# Recognition of a cupin domain protein by a minibinder

A phenylalanine on a strand of the target lay in the middle of the binding site, flanked by two residues whose backbones paired with a strand of the binder. The target was a cupin domain-containing protein from Balneolaceae, and the binder was a 70-residue minibinder. All structures and outcomes described here were computational predictions, untested by experiment.

Target sequence: MKNYFPFFLILLILVGCNQQSETMNQDVATTDTTAEEVSEQRTLPDYDPAMDLTIMDVEGIEVLGDTLGVKMYIGTLQPGDSVGWHFHPDHTVYVIEGGTMEVYFKGMEKQTMELTSGVGFISPSLSDAAVNTGNTTIKLLTHDIYRPRE

Starting binder: MELKYRVTNLGDGRYLLVFYLQDDDGNEEVILIALVVVDSDDDDDDDAARAVVRKYAEFFTPMLKSYLAQ

Here is the predicted structure of the unmutated complex.
């Protein structure tokens, strides 16, 4: 039985110490993306309810809770369905059910990504739009963290 | 500052992908952390698994560039 739930990363806080997971760590791969000068002190946009998936009239959004400055919801996207431009504050995503998405980011060419169940990430704020271009249902658990960073 | 990432093999087909900004002094600010799960019957094929992780890195790179351009 492959149950990844109980080993969910609590052990991974020791990231900086293990030279023996070494094959990839020692290959700290700089992306083939040219090093880019980046601006400090980003200005976050003011809250805009027209950009909030949990308030927009979007099929497939199921809000589970809103507490501690975090809103938790499941987004379900059937094959061929799309979601228009929306904004996430700092947020997490966990892939409950995977599939293939085309994702759009401001100022970037569209990206195609094959998402696998069990993938999860913590991301800074951004706006995106997406289309399920695959033949499976995509289901994502998301936490939008609207409490300010310290 | 430069946008960079590193990958750590966590075992059992699990990889930790961490993006960070690094200044000229080597100080790092982590800005994205991803758990990537590679479902392979042959998960001692580390090269194939790393190719999957690289696809996620290629996806996150423009996402992070969009964030950094705000």
């Amino acid at each position: 039985m492959k149950n990844y739930f109980p080993f969910f990363l609590i052990l991974l806080i020791l990231v900086g110490c293990n030279q023996q997971s070494e094959t990839m760590n020692q290959d700290v791969a700089t992306t083939d993306t040219t090093a880019e000068e980046v601006s400090e002190q980003r200005t976050l946009p003011d809250y805009d309810p027209a950009m909030d998936l949990t308030i927009m009239d979007v099929e497939g959004i199921e809000v589970l809770g809103d507490t501690l400055g975090v809103k938790m919801y499941i987004g379900t996207l059937q094959p061929g369905d799309s979601v228009g431009w929306h904004f996430h504050p700092d947020h997490t995503v966990y892939v409950i059910e995977g599939g293939t998405m085309e994702v759009y980011f401001k100022g970037m060419e569209k990206q195609t990504m094959e998402l696998t169940s069990g993938v999860g990430f913590i991301s800074p704020s951004l706006s995106d739009a997406a289309v399920n271009t695959g033949n499976t249902t995509i289901k994502l658990l998301t936490h939008d963290i609207y409490r300010p960073r310290e | 500052m430069e946008l960079k990432y590193r990958v750590t093999n966590l075992g059992d087909g699990r990889y930790l992908l961490v993006f960070y900004l690094q200044d000229d002094d080597g100080n790092e600010e982590v800005i994205l952390i991803a758990l990537v799960v590679v479902d392979s019957d042959d998960d001692d094929d580390d090269d194939a698994a790393r190719a999957v992780v690289r696809k996620y890195a290629e996806f996150f790179t423009p996402m992070l560039k969009s964030y950094l351009a705000q």

That phenylalanine, target Phe121, met binder Ala34 and Phe60. The binder's third strand ran alongside target Gly120 and Ile122, while its second helix covered a largely nonpolar surface that included target Phe105, Met108 and Met113. Each variant carried one replacement in the current lead, the best design up to that point, which at first was the starting binder.

## 1. L35Q

The L35Q mutant was predicted to preserve target binding. Binder Leu35, on the third strand, had formed a backbone hydrogen bond with target Gly120. Glutamine kept it and added a hydrogen bond to the backbone of target Gly118, while a change of pose brought binder Val37 against target Val119. Strand pairing uses main-chain atoms, which may explain why a polar side chain was tolerated. The replacement was not kept.

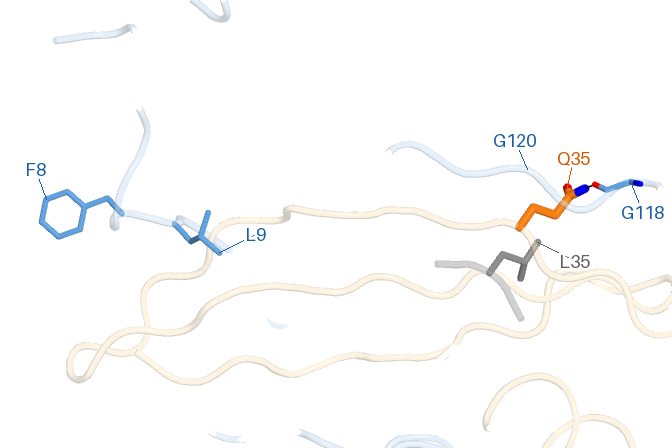
L35Q is shown with target Phe8, Leu9, Gly118 and Gly120, with the old side chain in gray, the new one in orange and target residues in blue. Only one of the repeated predictions is pictured each time, with dashes for its possible hydrogen bonds; the text goes by what most predictions agree on, which may be fewer bonds.

## 2. K65E

K65E probably left the binder holding the target just as tightly, according to the prediction. Binder Lys65, in the second helix, had rested against target Met108, and glutamate did likewise in an altered pose. Both side chains have methylene groups that can lie against a methionine, so this contact plausibly depended little on charge. Lys65 was retained.

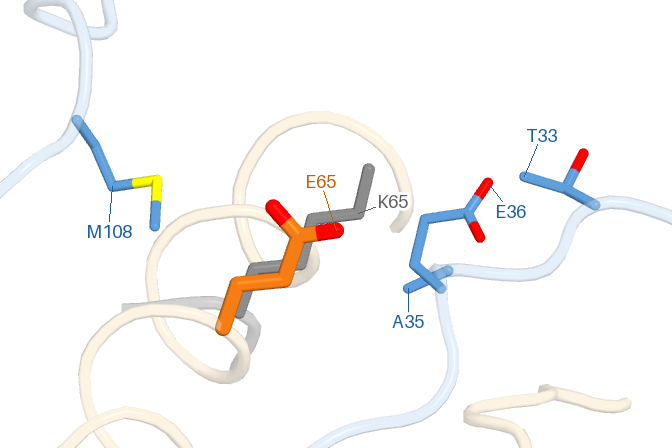
K65E is shown with target Thr33, Ala35, Glu36 and Met108.

## 3. D12E

D12E was evaluated for its effect on target binding, and the computed verdict was neutral. Binder Asp12 lay in a loop and made no lasting contact with the target. Glutamate, which carries the same charge on a longer side chain, made none either, although the binder moved. The current lead was unchanged.

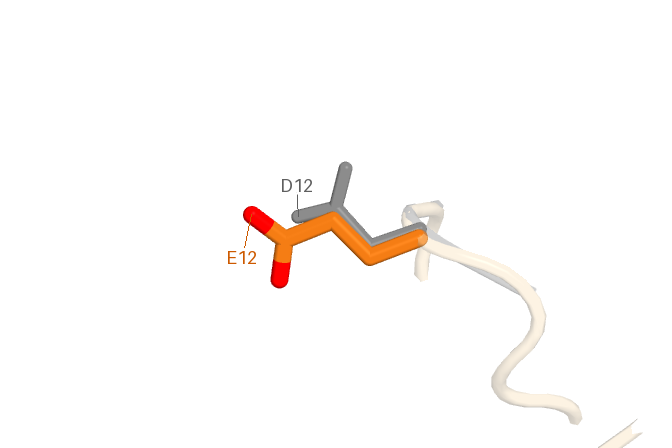
D12E is shown with no target residue near enough to be drawn.

## 4. D12W

Introduced into the current lead, D12W produced no net change in predicted binding. The large indole found no stable partner on the target, just as aspartate had found none. The binder settled differently, and its Lys65 lost contact with target Met108. Since an acid and a bulky aromatic fared alike, this loop position probably lay outside the interface. Asp12 stayed.

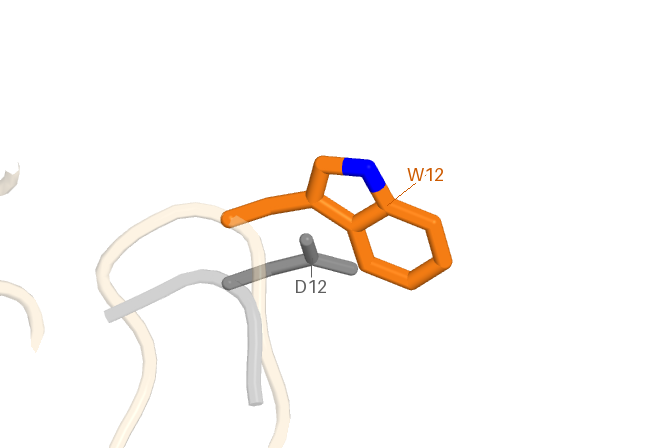
D12W is shown with no target residue within drawing distance.

## 5. A34E

Per the model, A34E probably lowered affinity for the target by a large margin. Binder Ala34, on the third strand, had placed its methyl group against target Phe121. The glutamate variant could not be positioned reliably on the target, so its contacts were unknown. A likely explanation was that a longer, charged side chain fitted poorly beside the aromatic ring, where it would have had to shed water and might have disturbed the neighboring strand pairing. The variant was discarded.

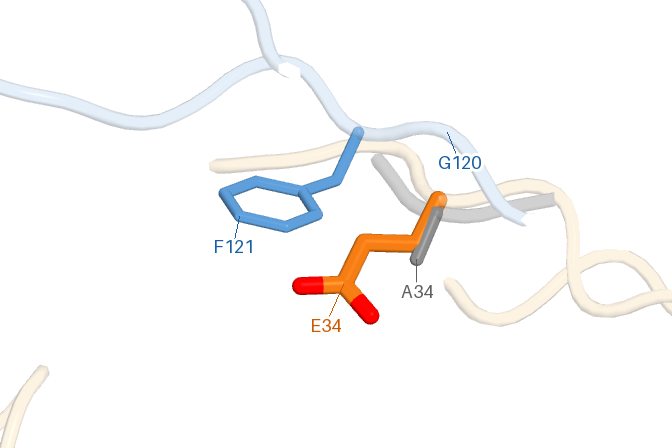
A34E is shown with target Gly120 and Phe121, with the variant superimposed on the earlier design's pose.

## 6. F59Y

With F59Y in place, the binder appeared to match the current lead in predicted binding. Binder Phe59, in the second helix, had nestled among target Val103, Phe105, Gln111 and Met113. Of these, tyrosine kept only Met113, but it also lay against target Glu114 and hydrogen-bonded to its backbone. In the new pose, binder Lys55 formed a salt bridge with that glutamate, and binder Tyr56 parted from target Met113. New polar interactions may have offset the lost nonpolar packing. Phe59 was retained.

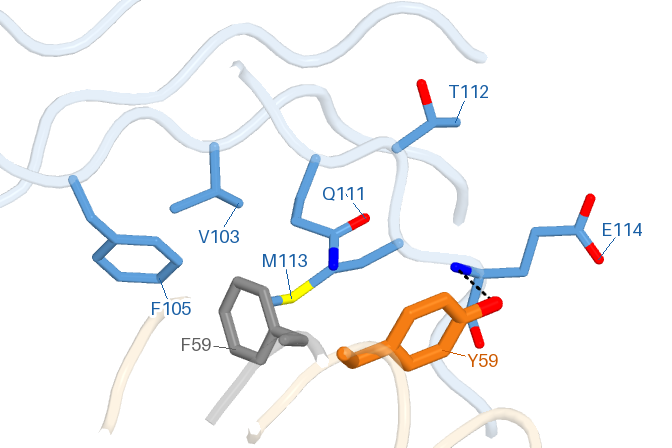
F59Y is shown with target Val103, Phe105, Gln111, Thr112, Met113 and Glu114.

## 7. D39S

In the D39S mutant, modelled target binding was preserved. The pose changed, but neither aspartate nor serine at this binder loop position engaged the target consistently. The negative charge therefore seemed to contribute little to recognition. The replacement was not carried forward.

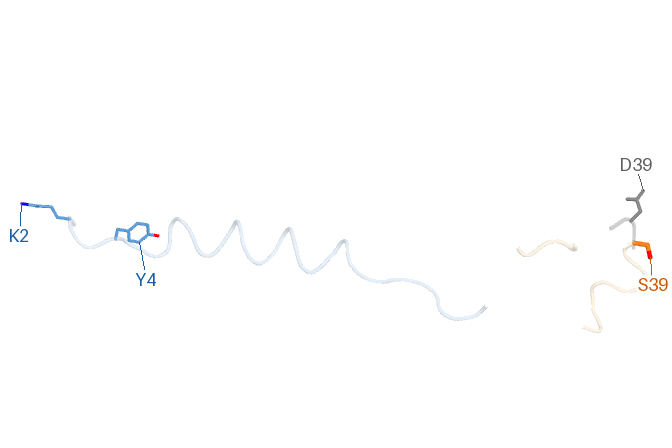
D39S is shown with target Lys2 and Tyr4.

## 8. I33T

I33T was expected to leave the binder attached about as tightly as before. Binder Ile33, on the third strand, had shared a main-chain hydrogen bond with target Ile122, and threonine maintained it. As the binder repositioned, its Tyr67 gained a hydrogen bond to target Arg42. Threonine, like isoleucine, is branched at the beta carbon and suits a strand, which probably helped the pairing survive. The current lead kept Ile33.

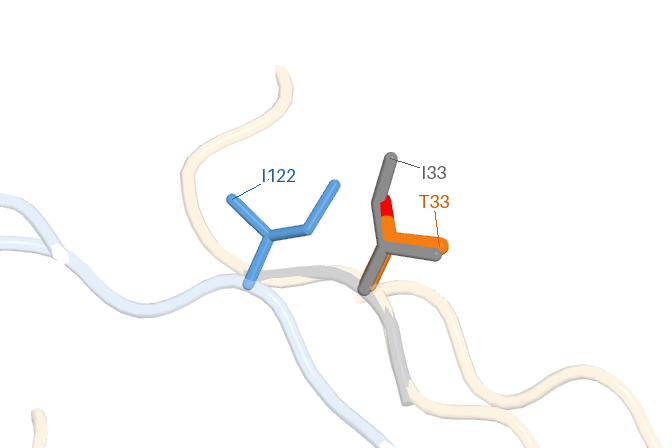
I33T is shown with target Ile122, with the old binder superimposed on the new pose.

## 9. V7E

V7E was assessed for its effect on target binding, and the prediction was favorable. Binder Val7, on the first strand, had no persistent contact with the target, and neither did the glutamate that replaced it. The pose changed, however, and binder Glu29 on the third strand gained a salt bridge with target Arg42. That charge pair may have contributed, but the contacts did not reveal how the replacement brought it about. The V7E variant became the current lead.

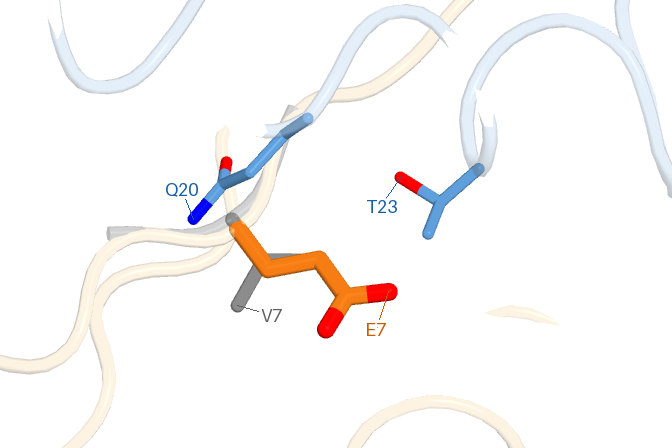
V7E is shown with target Gln20 and Thr23, with the old binder overlaid on the new pose.

## 10. D39P

Added to the current lead, which now carried Glu7, D39P produced no net change in computed binding. In this lead binder Asp39 only grazed target Thr116, and proline did the same. Proline restricts the backbone and lacks an amide hydrogen, but this peripheral loop apparently accommodated both features. The replacement was set aside.

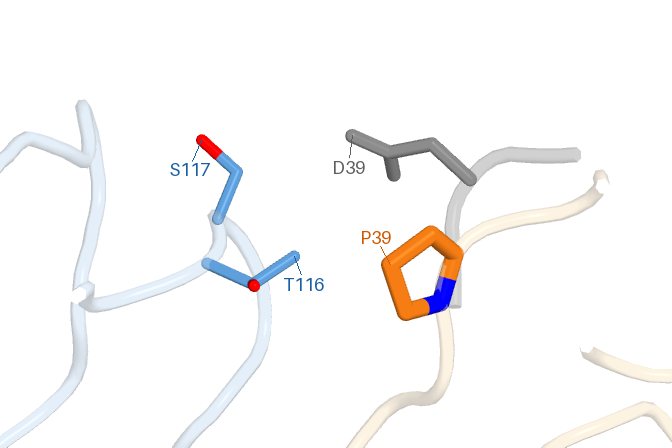
D39P is shown with target Thr116 and Ser117.

## 11. F59R

According to the model, F59R probably caused a steep fall in affinity. Arginine gave up the contacts of binder Phe59 with target Val103, Phe105 and Gln111, stayed against target Met113 and hydrogen-bonded to the backbone of target Thr112. In the rearranged complex, binder Met1 and Leu3 made backbone hydrogen bonds with target Val38 and Ala35, respectively, and binder Glu2 met target Thr34.

Tyrosine had surrendered the same packing at position 59 without a predicted penalty, so that loss alone was an incomplete explanation. More plausibly, this largely nonpolar patch accepted a neutral aromatic ring but was a poor setting for a charged, strongly hydrated guanidinium group. Phe59 remained.

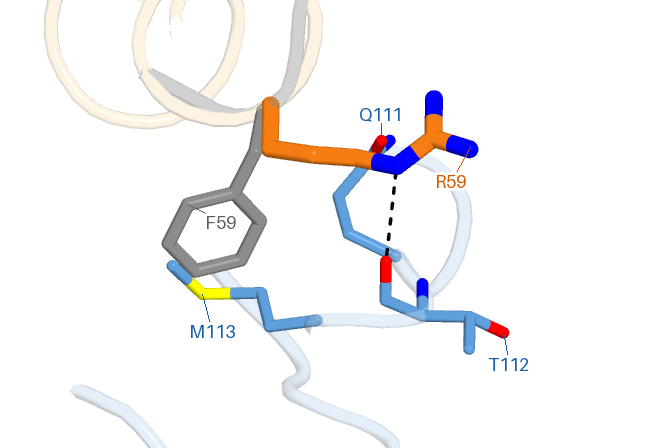
F59R is shown with target Gln111, Thr112 and Met113, with the old binder superimposed on the new pose.

## 12. E2K

With E2K in place, the modelled binder appeared to equal the current lead. Binder Glu2, on the first strand, had lacked a regular partner, whereas lysine brushed target Ala35, Glu36 and Glu37. The pose altered, and binder Met1 and Gln70 gained backbone hydrogen bonds to target Val38 and Thr43, respectively. A positive charge complements an acidic loop in principle, but these contacts were perhaps too glancing to matter. The replacement was not adopted.

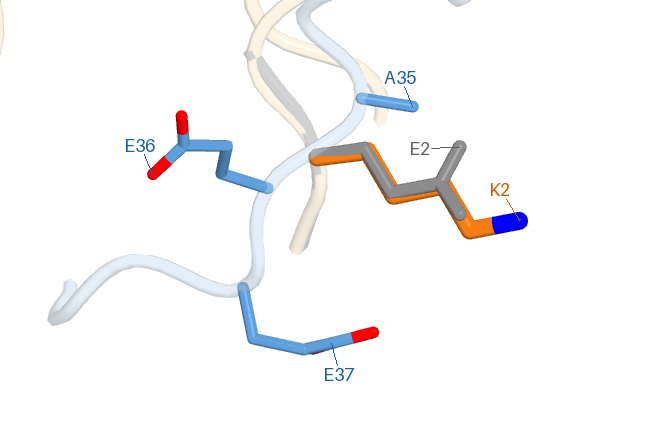
E2K is shown with target Ala35, Glu36 and Glu37, with the old binder overlaid on the new pose.

## 13. Y5H

In the Y5H mutant, predicted target binding was diminished. Neither binder Tyr5, on the first strand, nor the smaller, more polar histidine held a steady contact with the target. The binder changed position, but the contacts did not account for the loss. Tyr5 was kept.

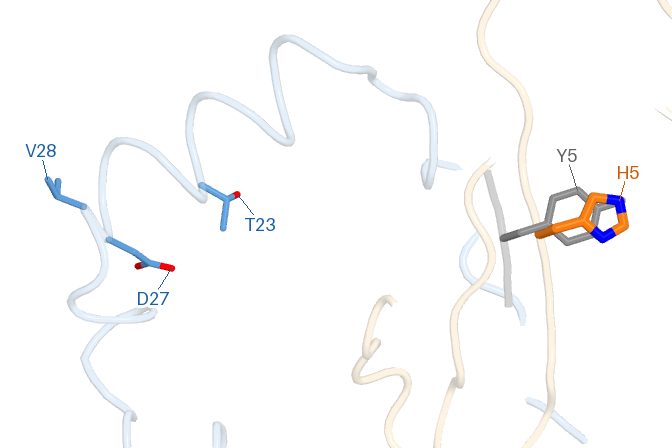
Y5H is shown with target Thr23, Asp27 and Val28.

## 14. P62V

By the model's estimate, P62V probably left the binder gripping the target more tightly. Binder Pro62, in the second helix, had lain against target Met108 and Gln111, and valine kept both partners. Elsewhere, binder Met1 gained a backbone hydrogen bond with target Val38, binder Val37 gained packing against target Thr116 and Val119, and binder Ala34 lost its contact with target Phe121.

Because the partners at position 62 were unchanged, the benefit may have come from the backbone. Valine supplies the amide hydrogen that proline cannot offer a helix, while still presenting a compact nonpolar surface. This variant became the current lead.

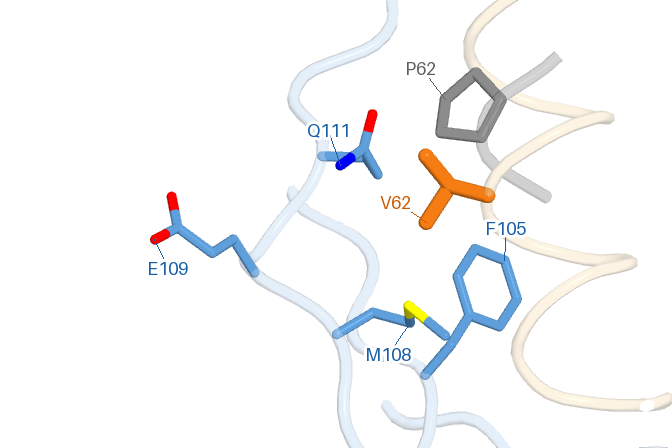
P62V is shown with target Phe105, Met108, Glu109 and Gln111.

## 15. D39P

D39P was evaluated again, now alongside Glu7 and Val62, and its predicted effect was neutral. Both aspartate and proline in this binder loop made only marginal contact with target Thr116. Binder Met1 lost its packing against target Val38, apparently at little cost. Asp39 was retained.

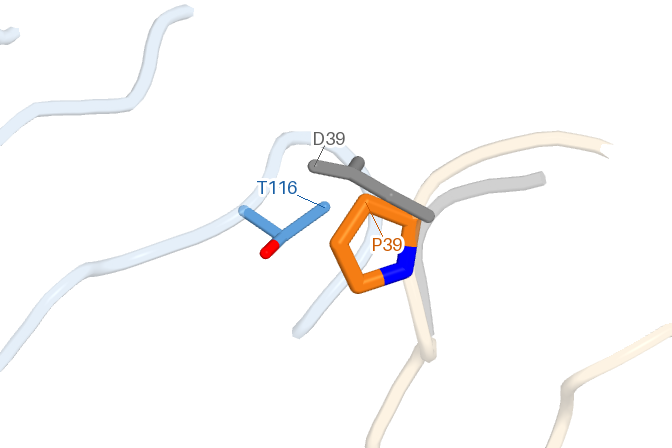
D39P is shown with target Thr116, with the old binder superimposed on the new pose.

## 16. R50Q

Introduced into the current lead, R50Q brought no net change in expected binding. Although binder Arg50 belonged to the second helix, it had no sustained contact with the target, and glutamine had none either, which suggested that the charge was dispensable. Binder Arg6 came to rest against target Thr30 without evident benefit. The replacement was not kept.

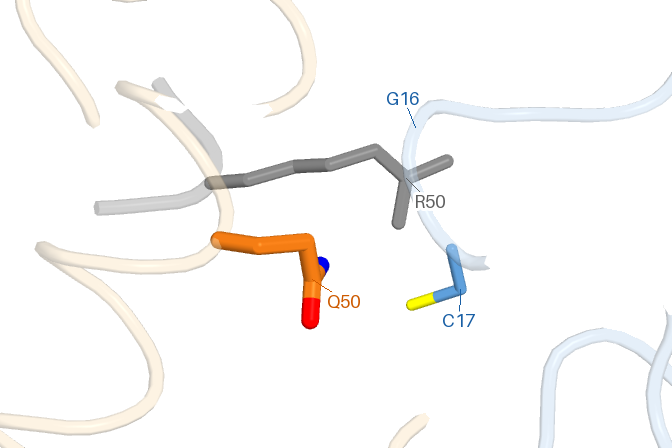
R50Q is shown with target Gly16 and Cys17.

## The final design

The best design carried V7E and P62V. It was predicted to bind far better than the starting binder, and its interface was modelled with confidence.

Final binder: MELKYRETNLGDGRYLLVFYLQDDDGNEEVILIALVVVDSDDDDDDDAARAVVRKYAEFFTVMLKSYLAQ

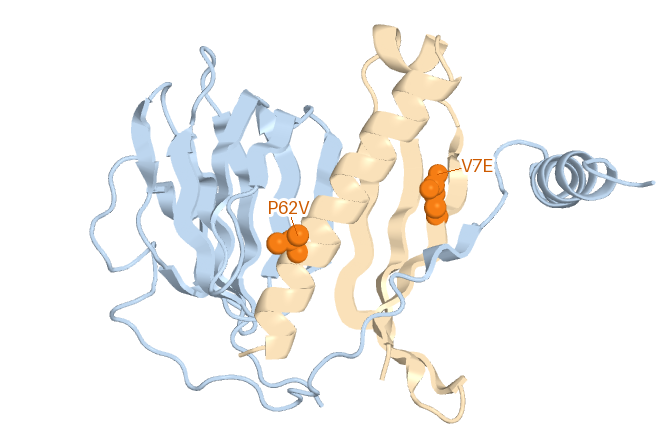
The whole final complex is shown with the target in pale blue, the binder in pale orange and the side chains introduced by V7E and P62V as orange spheres.

## What the target wanted from a binder

The predictions favored a paired strand beside a largely nonpolar helical face. On the strand, binder positions 33 and 35 held target Ile122 and Gly120 through the backbone and tolerated threonine and glutamine, respectively. Between them, small, nonpolar Ala34 was strongly preferred to glutamate. Binder Val37 added packing, and Glu29 paired with target Arg42.

On the helix, the predictions favored a neutral aromatic at binder position 59, against target Met113, and valine over proline at 62, against target Met108 and Gln111. Binder Phe60 and Met63 covered target Phe121, while binder Tyr56, Ser66 and Tyr67 combined packing with hydrogen bonds, although none of these was varied.

On the binder's first strand, glutamate was favored over valine at 7 and tyrosine over histidine at 5, for uncertain reasons, though Tyr5 did hydrogen-bond to target Asp32 in the final complex. The replacements tried at binder positions 2, 12, 39, 50 and 65 made little difference. What the predictions most clearly disfavored was a charged side chain facing the target's nonpolar surface, as with glutamate at binder position 34 or arginine at 59.